# Reading mutations in a nanobody against a HicB-like protein

The target is a protein from cyanobacteria (Cyanophyceae) that contains a HicB-like antitoxin domain. The sequence shown may be just one domain of it.

Target sequence: MNCQYSILIQWSNEDQKYIVSLPEFGPYAHTHGNSYEEALKNGQEVLELLIEDYQARNKPLPKPSNLKVTVEV

The site combines a helical surface running from V46 to R57, a strand from H30 to H32, and the loop residues F25, Y28, A29 and K59. The binder is a 126-residue nanobody with three binding loops, CDR1 to CDR3.

Starting binder: EVQLVESGGGLVQPGGSLRLSCAASGRTFAIYSMAWFRQAPGQEREFVAGIEALSGRTLYADSVRGRFTNSRDNSKNTLYLQMNSLRAEDTAVYYCAAKSISDSYLSTSEEDYDYWGQGTLVTVSS

Predicted complex (target, then binder):
């Protein structure tokens, strides 16, 4: 289950790739891609695996970050 | 449930080659850093080679650098150790180990690894 977690995509000149961070899951879980589309896909896959792994290890899932910007619908 | 199974150990002459395999069960191993450790009789278990999850960054013990190649096939969920130019001092039981990338980066300390295989014996006999 994807519980409204953040996916951050940033370009890295050093790596010549888009770096993907999953901030709710700490500083170590990173992936990457050669395009925004690839980076997002990879980030979503890692997110799914992290949730699955936490649940299998009976570890509590991190709390999703609270966005303070209001979006009118 | 997570399971690691090593294979490929055996008897080989000095200068020879062997390829070890470590099959990992479970799709979540894609986010696990994996490493090879070895233990010779009367010695402490020591780090040999590792591959960090996601980044693919590799680390080798000085004693094996240039002779051993660690590689990983995520589609088969398998870690490989290609051992070339084998020496008598490479004789040991080789263990595959895994740790979640969410816990820390790749480590040379055995205490940081949560999952271990049963080991496979490599004997280099002159």
């Amino acid at each position: 289950m994807n519980c409204q977690y953040s996916i951050l995509i940033q370009w890295s000149n050093e790596d010549q790739k888009y770096i993907v961070s999953l901030p709710e899951f700490g500083p170590y879980a990173h992936t990457h891609g050669n395009s925004y589309e690839e980076a997002l896909k990879n980030g979503q896959e890692v997110l799914e695996l992290l949730i699955e792994d936490y649940q299998a290890r009976n570890k509590p899932l991190p709390k999703p970050s609270n966005l303070k910007v209001t979006v009118e619908v | 449930e997570v399971q690691l199974v090593e294979s490929g150990g055996g008897l080989v002459q000095p200068g020879g080659s062997l390829r070890l395999s470590c099959a990992a069960s479970g799709r979540t191993f894609a986010i696990y850093s994996m490493a090879w450790f070895r233990q010779a009789p009367g010695q402490e278990r020591e780090f040999v080679a590792g591959i960090e999850a996601l980044s693919g960054r590799t680390l080798y013990a000085d004693s094996v650098r240039g002779r051993f190649t660690n590689s990983r096939d995520n589609s088969k969920n398998t870690l490989y150790l290609q051992m070339n130019s084998l020496r008598a001092e490479d004789t040991a039981v080789y263990y595959c180990a895994a740790k979640s990338i969410s816990d820390s980066y790749l480590s040379t300390s055995e205490e940081d690894y949560d999952y271990w295989g049963q080991g496979t014996l490599v004997t280099v006999s002159s």

Residues are numbered sequentially along each chain, not by an antibody scheme. All structures and binding outcomes here are computed, and none is measured. Every mutation is in the binder, and each mutant is made from and compared with the current lead, initially the starting binder.

## Mutant 1

In CDR3, S102 hydrogen-bonds to target R57, and D103 forms a salt bridge with the same arginine. Are S102M and D103A tolerated without loss of affinity?

Prediction: No, much affinity is lost, and the lead stands. The mutant has no reliable modelled pose. Neither methionine nor alanine can replace those polar bonds, so the loop probably loses an anchor.

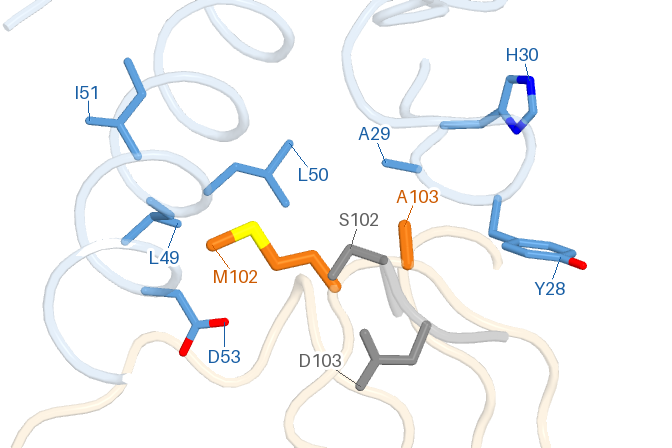
S102M and D103A overlaid on the earlier pose near target Y28, A29, L50 and D53, with old side chains gray, new ones orange and target residues blue. Only one of the repeated predictions is pictured each time, with dashes for its possible hydrogen bonds; the text goes by what most predictions agree on, which may be fewer bonds.

## Mutant 2

L54 in CDR2 rests against target H30 and V46. In CDR3, S104 grazes target Y28 and D114 grazes target R57. Do L54I, S104N and D114S loosen the binder's hold?

Prediction: Yes, the hold is reduced, and the lead is unchanged. I54 shifts to target T31, N104 packs against target Y28, and S114 still grazes the arginine. Binder I101 loses its packing on target A29, which may explain the decline, but no single mutation can be blamed.

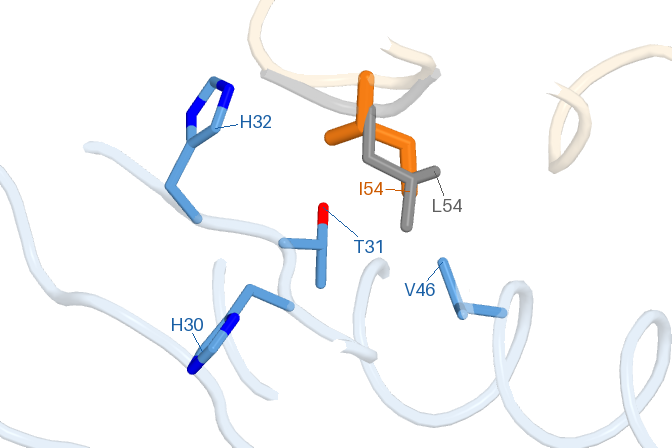
L54I beside target H30, T31, H32 and V46.

## Mutant 3

Y32 in CDR1 packs against target D53 and hydrogen-bonds to it. S102 bonds to target R57, and S104 brushes target Y28. Would Y32R, S102T and S104Y impair recognition?

Prediction: Yes, severely, so none is kept. No dependable pose emerges. Arginine might seem a good partner for aspartate, but it lacks tyrosine's ring, and the extra bulk in CDR3 may also fit poorly.

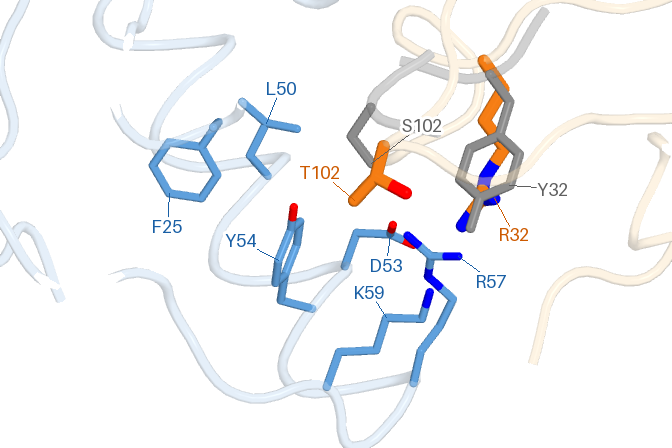
S102T and Y32R overlaid on the earlier pose near target D53, Y54 and R57.

## Mutant 4

L54 touches target H30 and V46, while K99 in CDR3 has no steady target contact. Is the mutant with L54I and K99V an improvement over the current lead?

Prediction: Yes, an improvement, and it becomes the lead. I54 packs against target T31 and V46. Binder T28 gains packing on target L49 and a hydrogen bond to target D53, while binder R27 leaves that leucine. Binder I101 gains a backbone-to-backbone hydrogen bond with target A29. V99 makes no steady contact, so any contribution is probably indirect, perhaps through loop shape. Since L54I also appears in mutant 2, its effect cannot be separated from its companions'.

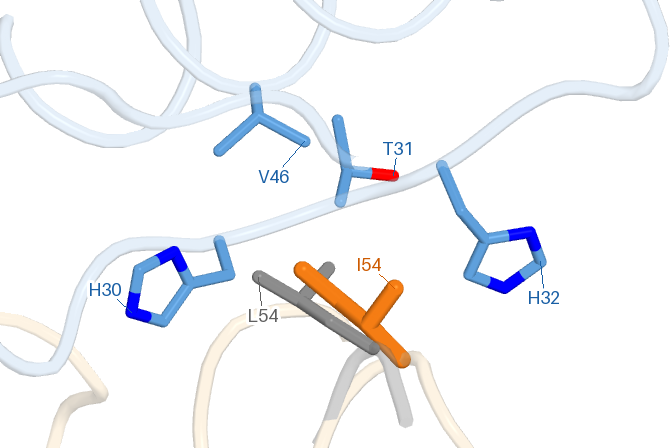
L54I with target H30, T31, H32 and V46.

## Mutant 5

T28 in CDR1 now packs on target L49, E52 and D53 and hydrogen-bonds to the aspartate. I101 touches target A29 and L50 and keeps its backbone bond, while S102 rests on target Y54. Is binding gained or reduced with T28D, I101N and S102G?

Prediction: Greatly reduced, and the lead stays. The pose becomes uncertain. Plausibly, D28 is repelled by the two acidic target residues, N101 is too polar for its hydrophobic neighbours, and G102 has no side chain to pack.

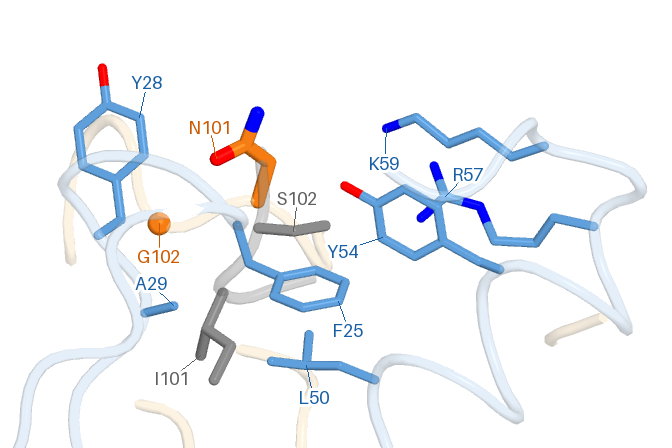
I101N and S102G overlaid on the earlier pose near target A29, L50 and Y54.

## Mutant 6

Y32 engages target D53, S102 touches target Y54, and Y105 in CDR3 lies against target Y28. Is binding tighter or looser after Y32S, S102A and Y105L?

Prediction: Much looser, so all three are dropped. No convincing pose is found. S32 keeps a hydroxyl but is probably too short to place it where tyrosine does, though the other mutations may contribute.

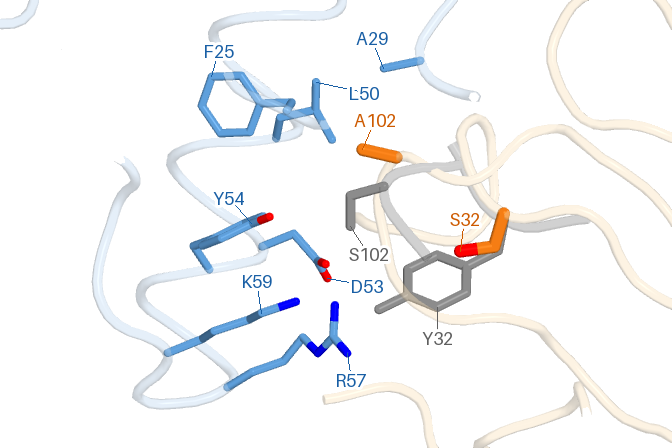
S102A and Y32S overlaid on the earlier pose near target D53, Y54 and R57.

## Mutant 7

T28 sits against target L49, E52 and D53, S102 against target Y54, and S104 at the edge of target Y28. Can the binder take T28R, S102F and S104N without losing affinity?

Prediction: No, the loss is large, and the lead remains. R28 forms a salt bridge with target D53 and bonds to the backbone of target L49. F102 packs on target A29, L49 and L50, and N104 grazes target Y28 and H30. However, the pose shifts. CDR2 gains contacts, while binder R27 loses packing on target E52 and binder I31 leaves target L50 and D53. The larger side chains seem to make their contacts by displacing established ones.

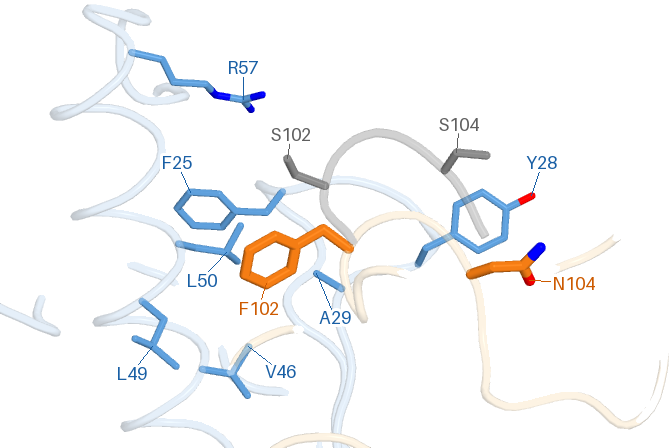
S102F and S104N among target Y28, A29, L49 and L50.

## Mutant 8

A30 in CDR1 only skims target L49, as S104 does target Y28, while S102 packs on target Y54. Do A30F, S102V and S104D weaken the binder's grip?

Prediction: Yes, sharply, and none is carried forward. The mutant cannot be placed with confidence. Branched, nonpolar valine may suit position 102 poorly, but the added ring and charge are also possible causes.

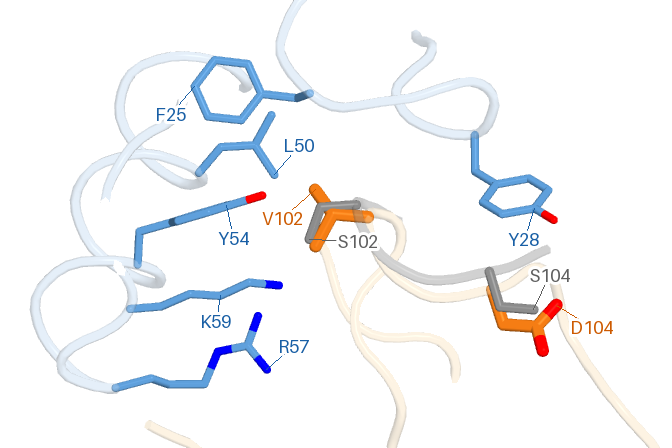
S102V and S104D near target Y28, Y54 and R57.

## Mutant 9

I54 packs against target T31 and V46, and S102 against target Y54. True or false: I54P and S102A would impair recognition?

Prediction: True, recognition suffers, and the lead is retained. P54 touches target H30 and T31, A102 still packs on target Y54, and binder Y115 loses a hydrogen bond to target R57. The decline is milder than in the other mutants that alter S102, perhaps because alanine is close to serine in size. Proline may also constrain CDR2.

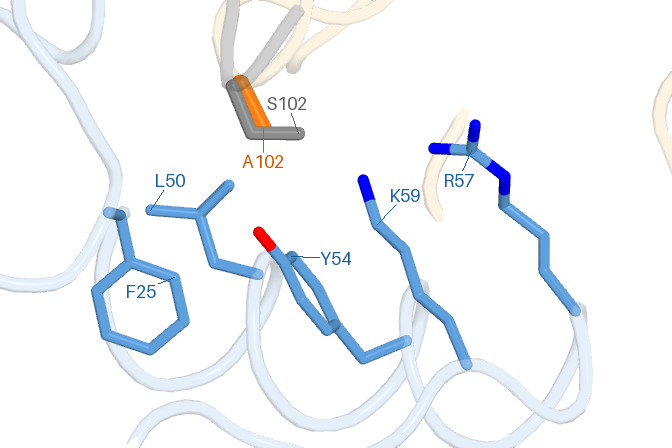
S102A near target F25, Y54 and R57.

## Mutant 10

S33 in CDR1 and S55 in CDR2 make no steady target contact, and S104 brushes target Y28. Do S33N, S55G and S104N together improve on the current lead?

Prediction: Yes, and this mutant takes over as lead. N33 makes no steady contact, G55 grazes target H32, and N104 still brushes target Y28. Binder S102 regains its hydrogen bond to target R57, while binder D114 and Y115 lose their bonds to that arginine and I54 leaves target V46. The loops may settle more favorably, but these mixed changes do not clearly explain the gain.

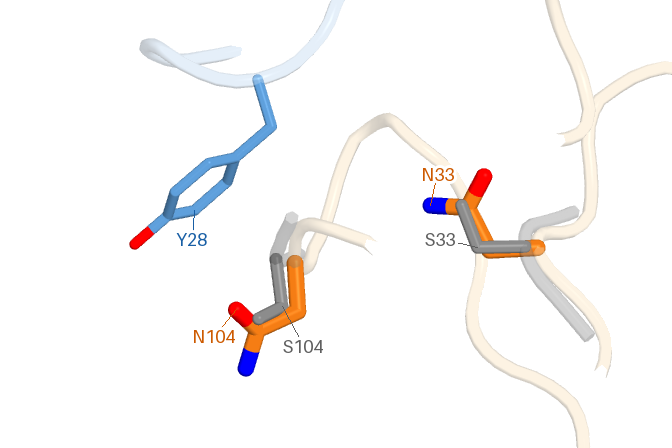
S104N and S33N, shown with target Y28.

## Mutant 11

T28 packs on target L49, E52 and D53 and bonds to the aspartate, while G55 lightly touches target H32. Do T28H and G55T raise or lower binding?

Prediction: They lower it substantially, leaving the lead in place. H28 keeps only packing on target D53, T55 has no steady contact, and binder R27 stops packing on target E52. Histidine probably fits the helix less snugly than threonine, and losing glycine's flexibility may add to the cost.

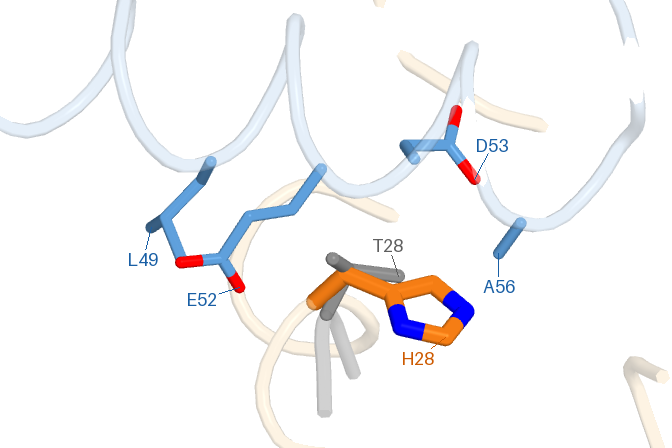
T28H beside target L49, E52, D53 and A56.

## Mutant 12

Y32 packs on and bonds to target D53. S102 touches target Y54 and bonds to target R57, and N104 skims target Y28. Do Y32F, S102N and N104L make binding tighter or looser?

Prediction: Far looser, and the lead holds. No trustworthy pose results. Phenylalanine keeps the ring but lacks the hydroxyl that bonds to the aspartate, and asparagine may be too large at 102. Either could matter.

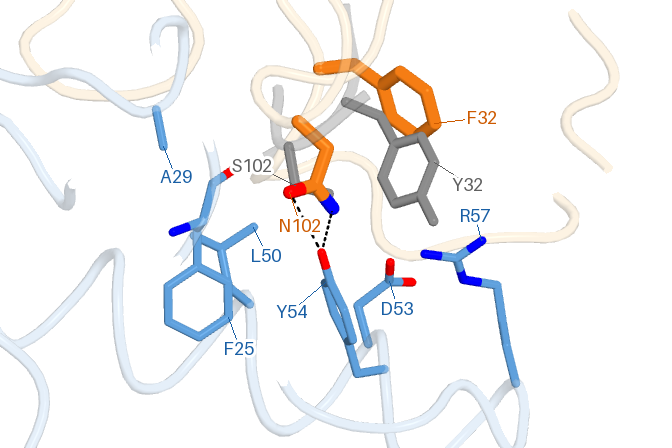
S102N and Y32F near target D53, Y54 and R57.

## Mutant 13

The binder's own R57, in CDR2, has no steady target contact. D103 forms salt bridges with target R57 and K59, and N104 grazes target Y28. Is affinity preserved with R57P, D103S and N104L?

Prediction: No, it falls steeply, and the mutant is set aside. P57 makes no steady contact, and S103 merely brushes target Y28 and K59. L104 packs on target Y28 and I54 regains target V46, but S102 loses its bond to target R57, and binder framework residue E1 loses a backbone bond to target A56. Added hydrophobic contact apparently cannot replace the lost charge pairing.

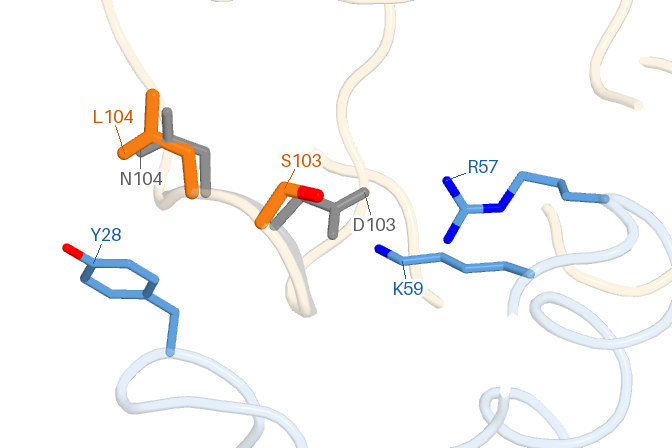
D103S and N104L with target Y28, R57 and K59.

## Mutant 14

I31 in CDR1 packs on target L49, L50 and D53. Y32 also engages that aspartate, and N104 skims target Y28. Do I31L, Y32L and N104S reduce the hold on the target?

Prediction: Yes, greatly, so the lead is unchanged. L31 keeps the same partners and S104 still skims target Y28, but L32 has no steady contact. Binder E1, R27 and T28 each lose an interaction with the helix. The missing tyrosine is the likeliest cause, since leucine offers neither its reach nor its hydroxyl.

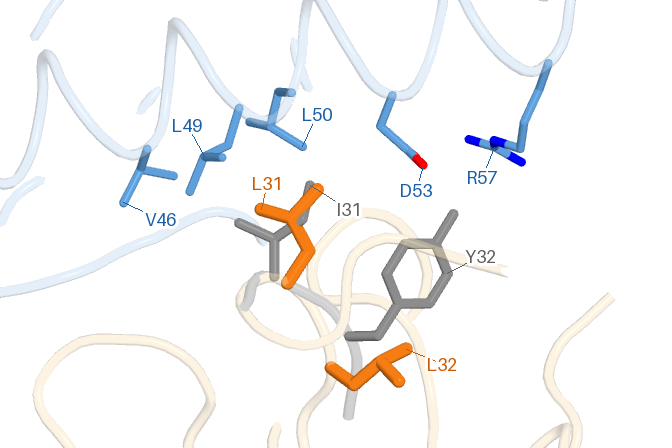
I31L and Y32L against target L49, L50 and D53.

## Mutant 15

I54 packs on target T31. I101 packs on target A29 and shares a backbone hydrogen bond with it. Would I54S and I101V harm recognition?

Prediction: Yes, markedly, and neither is kept. S54 trades its packing for a backbone-mediated hydrogen bond with target H32. V101 still touches target A29 but loses the backbone bond, and binder E1 loses its bond to target A56. Shrinking both hydrophobic side chains may leave the loops less firmly seated.

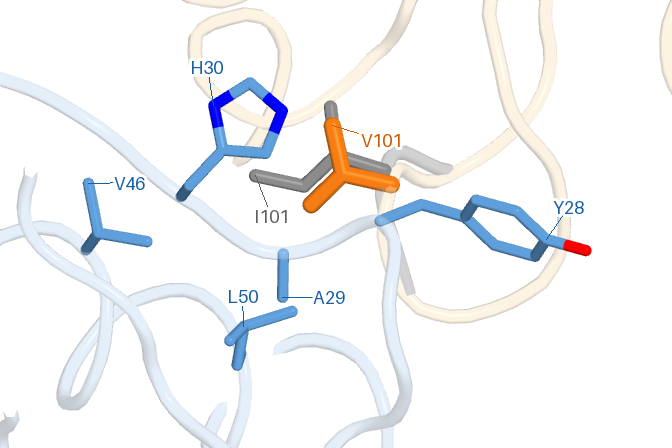
I101V near target Y28, A29, H30 and L50.

## Mutant 16

In CDR3, Y105 packs against target Y28, while T108 and D114 have no steady target contact. Is the mutant with Y105R, T108S and D114S an advance on the current lead?

Prediction: Yes, an advance, and all three are kept. R105 still packs on target Y28, and neither serine makes steady contact. Arginine's flat, charged tip can lie against an aromatic ring, which may help, but the contacts do not reveal which mutation brings the gain.

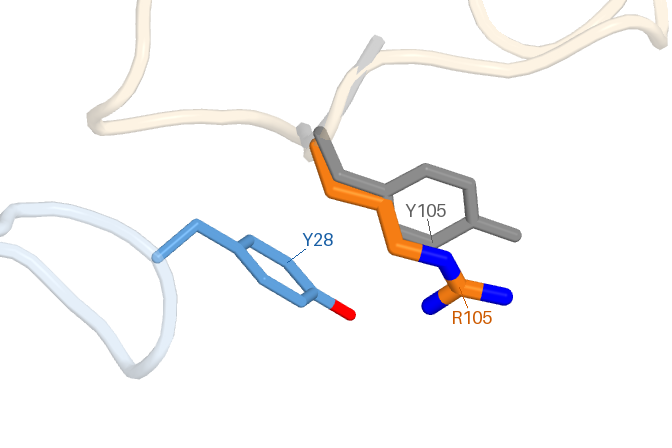
Y105R beside target Y28.

## What this target wants from a binder

Mutant 16 is the best design overall, with a confidently modelled interface and far better predicted binding than the start. It carries S33N, L54I, S55G, K99V, S104N, Y105R, T108S and D114S.

Final binder: EVQLVESGGGLVQPGGSLRLSCAASGRTFAIYNMAWFRQAPGQEREFVAGIEAIGGRTLYADSVRGRFTNSRDNSKNTLYLQMNSLRAEDTAVYYCAAVSISDNRLSSSEEDYSYWGQGTLVTVSS

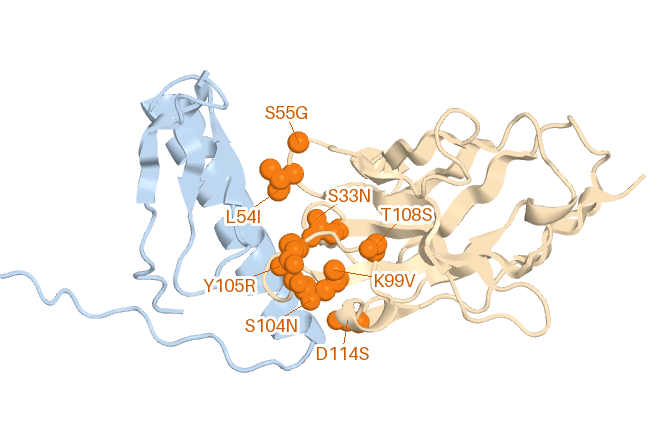
The final complex, with the target pale blue, the binder pale orange and side chains that differ from the start as orange spheres.

Because mutations come in groups, each positional preference is an inference. In CDR1, the predictions favor R27 pairing with target E52, a compact hydroxyl-bearing T28 against the helix, hydrophobic I31 on target L49 and L50, and both the ring and hydroxyl of Y32 at target D53.

In CDR3, they favor I101 against target A29, small polar S102 beside target F25, Y54 and R57, and acidic D103 pairing with target R57 and K59. Position 105 can meet target Y28 with tyrosine or arginine. In CDR2, a hydrophobic side chain such as I54 suits the strand at target H30 and T31.

The predictions argue against enlarging positions 28 or 102, placing an acid at 28, replacing Y32, shrinking I101 or neutralizing D103. The modelled gains come from keeping these anchors while varying the residues around them, many of which have little or no contact with the target.